Interviewer: The target is the putative kinase inhibitor from the bacterial DLP12 prophage.

Target sequence: MRSFVRGMLLLAALALPEAGFAAEFSLTSPTIKDHSTIGNDHVFNGFGCAGQNVSPQLLWEHAPKDTKSFALTMYDPDAPTGSGWWHWVIFNIAPTVTSLPAGAGKSDSSSAPQGSIQSMTDFGQPGYGGPCPPSGDKPHRYIFTLYALKVDQLPLKPEASGAMVGYYLKQNALAKTSFTGMYGR

Starting minibinder: MSKEEKELIGDLEMYMQMMKALARNFKELMKFFSKEEQKDIRKWFKEDYQELLKKFNKALKKLKKLQKQ

Designer: All structures and changes in binding here are computed, not measured.

Interviewer: Does M14A/Y15F/Q17M compromise binding relative to the starting design?

Designer: Yes, severely, in the prediction. In the binder's first helix, M14 and Y15 rest on target P134, while Q17 hydrogen-bonds to the backbone of target F123, which methionine's side chain cannot do. The variant has no reliable placement, so the cause is uncertain.

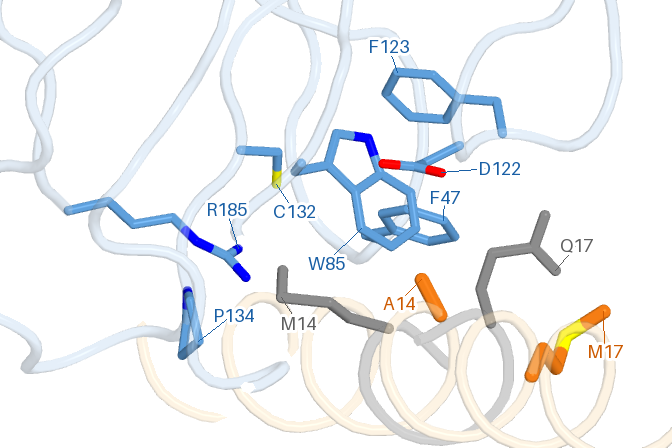
Q17M and M14A, overlaid on the earlier pose near target F47, F123 and P134, with old side chains gray, new ones orange and target residues blue. These views use one predicted model apiece and draw its polar contacts as dashes; only those that persist from model to model count as bonds in the text.

Interviewer: Does G10A/E13R/L22H improve binding, or is it a liability?

Designer: It's a major predicted liability. Binder A10 gains contact with target F47, R13 largely gives it up, and H22, like leucine, only grazes target T81 and S83. Binder D11 also loses its hydrogen bond to the target's S135 backbone, which may contribute.

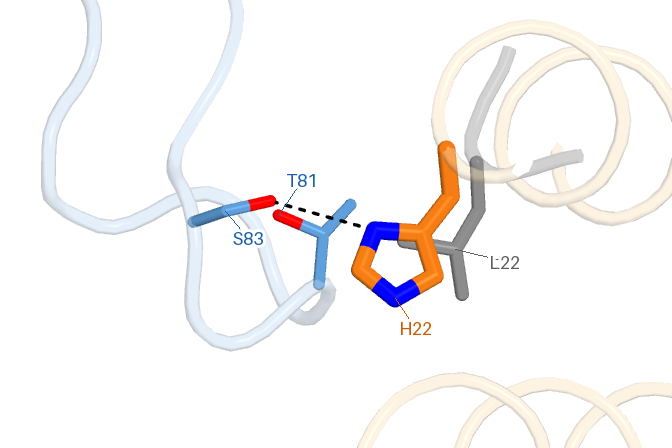
L22H beside target T81 and S83.

Interviewer: Would you class A21G/L22Y as affinity-enhancing, affinity-reducing or neutral?

Designer: Strongly affinity-reducing, as modelled, with no dependable pose. Glycine removes the methyl group lying against target W85 and D122 and may weaken the helix, while tyrosine adds bulk near target T81. Either could matter.

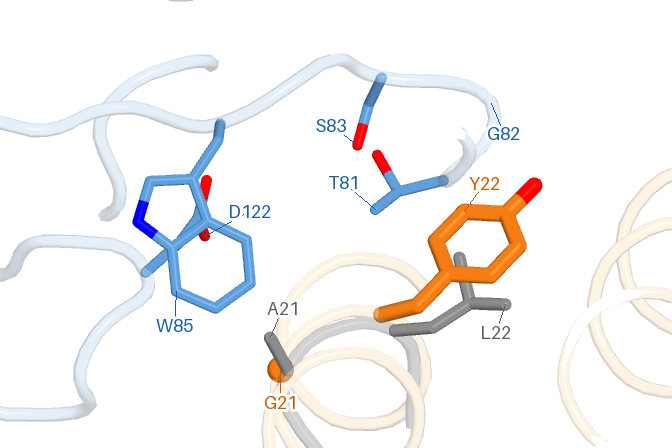
L22Y and A21G near target T81, S83, W85 and D122.

Interviewer: With M14V/Q17W/A21Y, is binding tightened or loosened?

Designer: Greatly loosened, by the look of the prediction. Two large rings replace smaller binder side chains beside target W85, and Q17's hydrogen-bonding amide goes. Crowding is plausible, but the pose is too uncertain to tell.

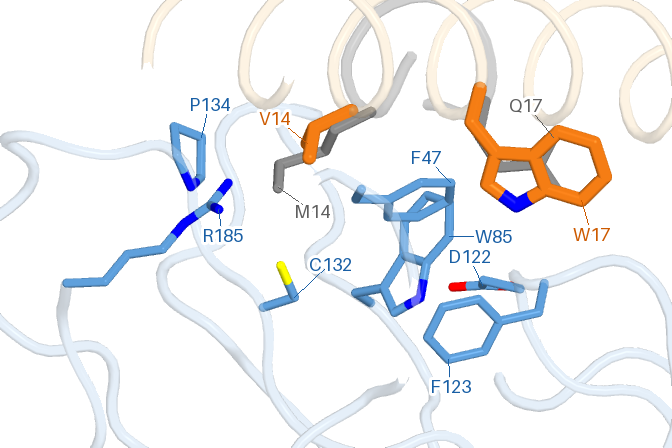
Q17W and M14V near target F47, W85, F123 and P134.

Interviewer: Does E7D/L52M compromise binding?

Designer: No, it's predicted to roughly match the starting design. Binder D7 stays against target S135 and adds a salt bridge to target R185. On the second helix, M52 reaches target P80 as well as T81. These extra contacts bring no clear gain, so neither substitution is kept.

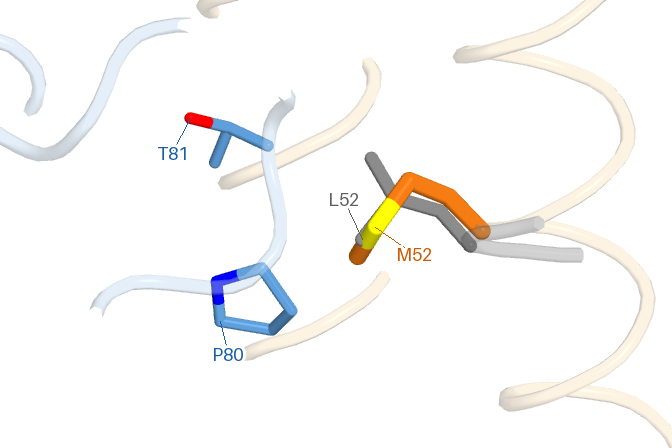
L52M beside target P80 and T81.

Interviewer: Is E7I/A21L/E28Y an improvement or a liability?

Designer: Neither; it's computed to be about neutral. Binder I7 only brushes target S135, and Y28 forfeits glutamate's hydrogen bonds to target S161. The pose shifts, costing binder Q17 and N25 their hydrogen bonds too. Perhaps in compensation, L21 reaches target T81 and binder R24 forms a salt bridge with target D122. The starting design remains the working design.

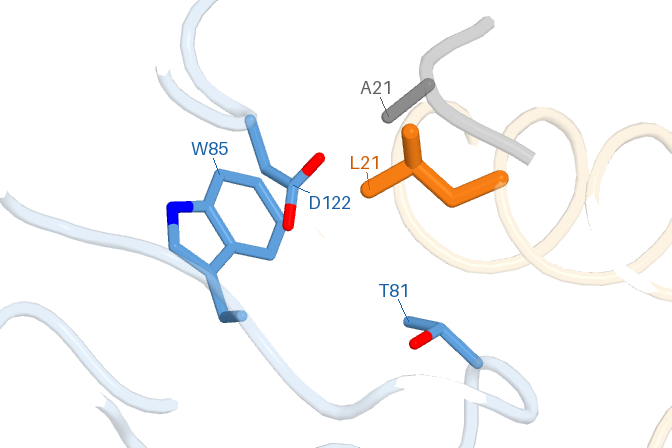
A21L among target T81, W85 and D122.

Interviewer: How would you classify E13G/K55V?

Designer: As sharply affinity-reducing in the prediction, which cannot place the binder reliably. Binder E13 lies against target F47, and K55 against target P80. Shortening them may remove those contacts, and both replacements are poorer helix formers.

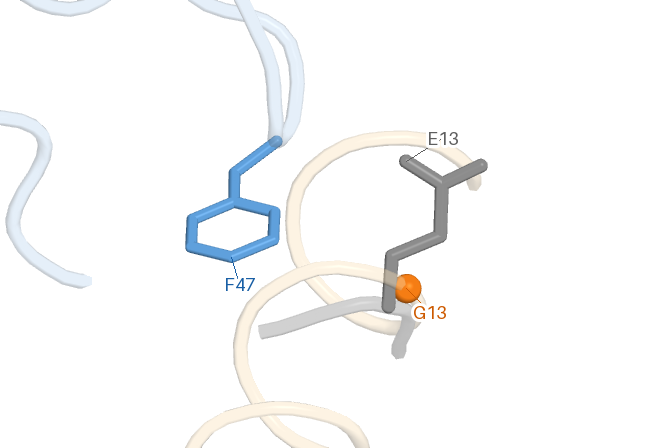
E13G, overlaid on the earlier pose beside target F47.

Interviewer: Does D11W/N25Y/E28N tighten or loosen binding?

Designer: It's expected to loosen it greatly, with no settled pose. Binder D11 bonds to target S135 and R185, N25 to target D122, and E28 to target S161. Replacing all three probably disrupts polar anchoring along the first helix.

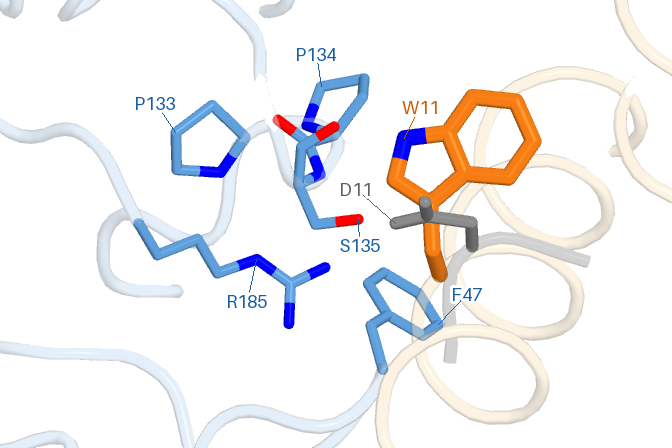
D11W, overlaid on the earlier pose near target P134, S135 and R185.

Interviewer: Does E7D/M14G compromise binding?

Designer: No, it's a large predicted improvement and becomes the working design. Binder D7 again pairs with target R185. G14 gives up methionine's contacts with target P133 and P134 and only skims F47, which binder E13 also releases. Since E7D was neutral alongside L52M, removing bulk at 14 may help the helix settle, though neither substitution is isolated.

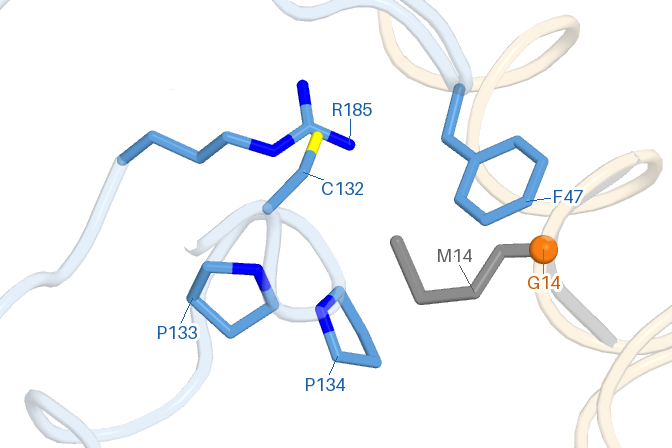
M14G near target F47, P133, P134 and R185.

Interviewer: Does F33Y/D40Q/W44D help binding or hurt it?

Designer: It improves predicted binding, and all three are carried forward. Binder position 33 is in a loop, and 40 and 44 are in the second helix. None touches the target consistently before or after, so contacts don't explain the gain.

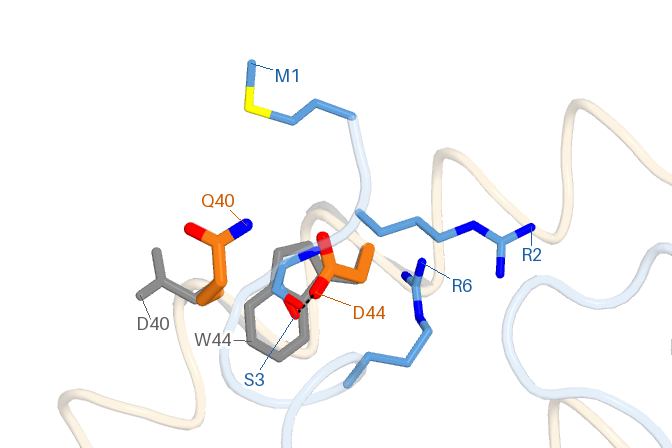
W44D and D40Q, with target M1, R2, S3 and R6.

Interviewer: Is N25Y/E28M affinity-enhancing, affinity-reducing or neutral?

Designer: Affinity-reducing, as computed. Binder Y25 trades the hydrogen bond to target D122 for contact with target A163. M28 loses both hydrogen bonds to target S161 and hardly reaches M164. The new nonpolar contact seems too little compensation.

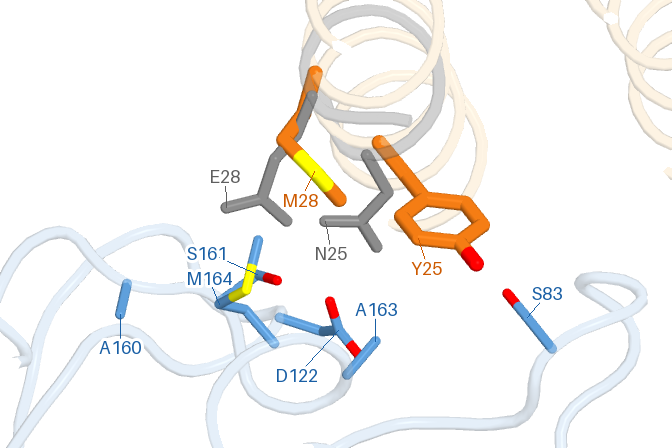
E28M and N25Y near target D122, S161, A163 and M164.

Interviewer: With S2T/L22K, is binding tightened or loosened?

Designer: Tightened, by the look of the model, and this becomes the working design. Where leucine barely reached, binder K22 lies along target T81 and hydrogen-bonds to its backbone and to S83. A long, flexible donor seems to suit this polar loop. Binder Q17 also gains a bond to the target's D122 backbone. T2, like serine, makes no lasting contact, so K22 is the likelier contributor.

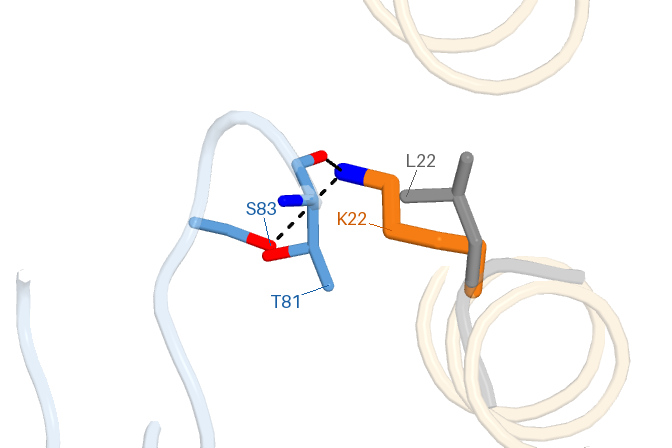
L22K beside target T81 and S83.

Interviewer: Does Q17H/L52Y compromise binding relative to that design?

Designer: Yes, heavily, in the prediction. Binder H17 keeps the bond to the target's F123 backbone but loses the one to D122. Y52 gains a bond to the target's P80 backbone, yet binder K22 loses its bond to target T81, and binder M18 slips off target T81 and P134. The rings may disturb the surrounding fit.

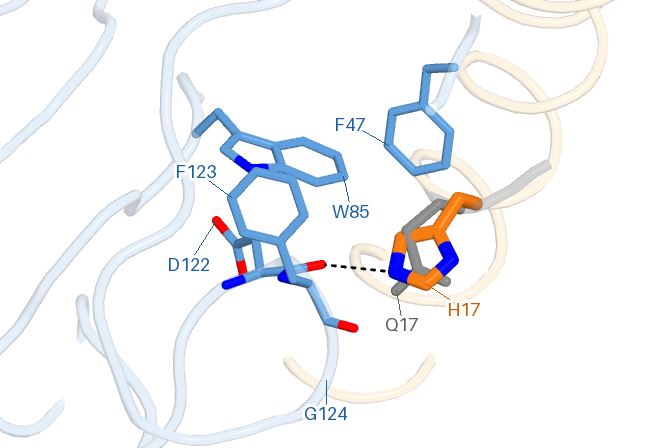
Q17H near target F47, W85, D122 and F123.

Interviewer: Is N25F/E28K a gain or a liability?

Designer: It's a serious predicted liability. Binder F25 cannot hydrogen-bond to target D122, and K28, with its charge reversed, leaves target S161 and M164. Binder Q17 also loses its bond to the target's D122 backbone, and a new one from binder R24 apparently doesn't make up for this.

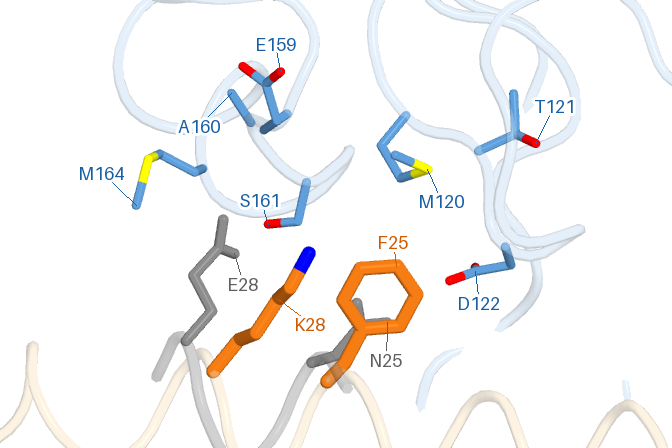
E28K and N25F near target D122, S161 and M164.

Interviewer: Where does A21V/L52Q fall: enhancing, reducing or neutral?

Designer: It's modelled as strongly affinity-reducing. Binder V21 touches target D122 just as alanine does, but Q52 abandons target T81, and binder E28 loses its bond to the target's S161 backbone. A branched residue at 21 or a polar one at 52 might unsettle the fit.

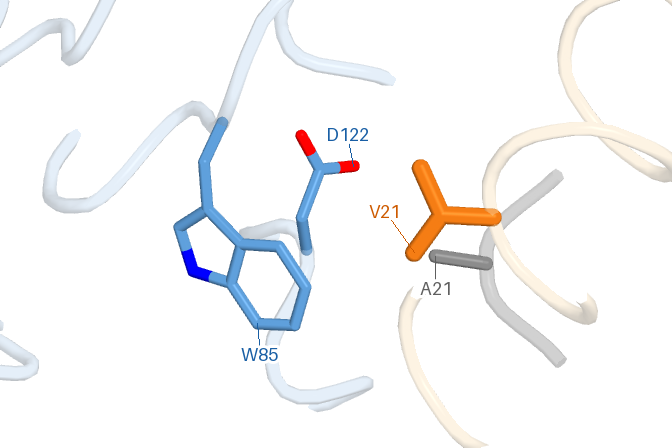
A21V beside target W85 and D122.

Interviewer: And does D11E/F32K tighten or loosen binding?

Designer: It loosens it greatly in the prediction, and the binder adopts a different pose. Binder E11 touches target K138 instead of bonding to S135 and R185, while K32 loses phenylalanine's contacts with target M164 and Y167. Keeping the charge at 11 isn't enough here, though the lost ring could equally be responsible.

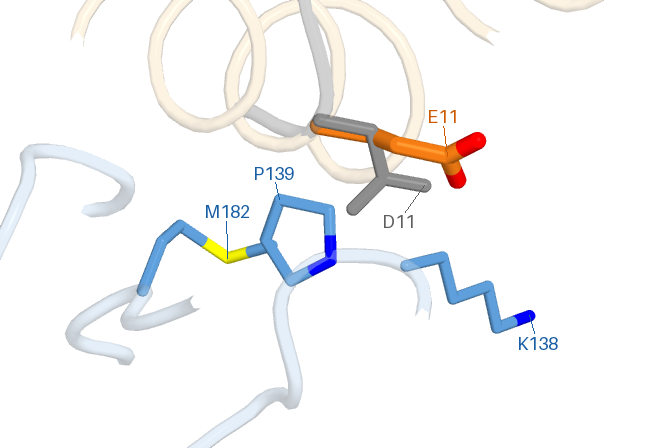
D11E, with the old binder overlaid on the new pose, near target K138, P139 and M182.

Interviewer: Which design is best overall?

Designer: The one carrying S2T/E7D/M14G/L22K/F33Y/D40Q/W44D. It is predicted to bind far better than the start, with a confidently modelled interface.

Final sequence: MTKEEKDLIGDLEGYMQMMKAKARNFKELMKFYSKEEQKQIRKDFKEDYQELLKKFNKALKKLKKLQKQ

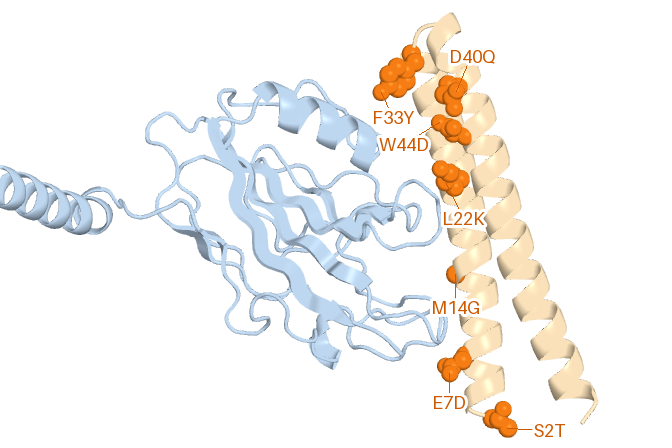
The final complex, with the target pale blue, the binder pale orange and side chains that differ from the start as orange spheres.

Interviewer: What does this target want from a binder?

Designer: The predictions favor a helix with well-placed polar side chains. Binder aspartates at 7 and 11 engage target S135 and R185. Glutamine at 17 bonds to the target's D122 and F123 backbone, lysine at 22 to T81 and S83, asparagine at 25 to D122, and glutamate at 28 to S161.

Nonpolar contacts fill in around them: binder Y15 on target P134, M18 against target P80, T81, W85 and P134, F32 on target M164 and Y167, and L52 on target T81. The favored design has glycine at 14 and alanine at 21, although alanine and valine at 14 appear only in much poorer variants and leucine at 21 is tolerated in one.

The predictions argue against rings at 17, 22 and 25, replacing D11 or F32, and giving up hydrogen bonds without compensation. Because every variant combines substitutions, these preferences for individual positions remain inferences.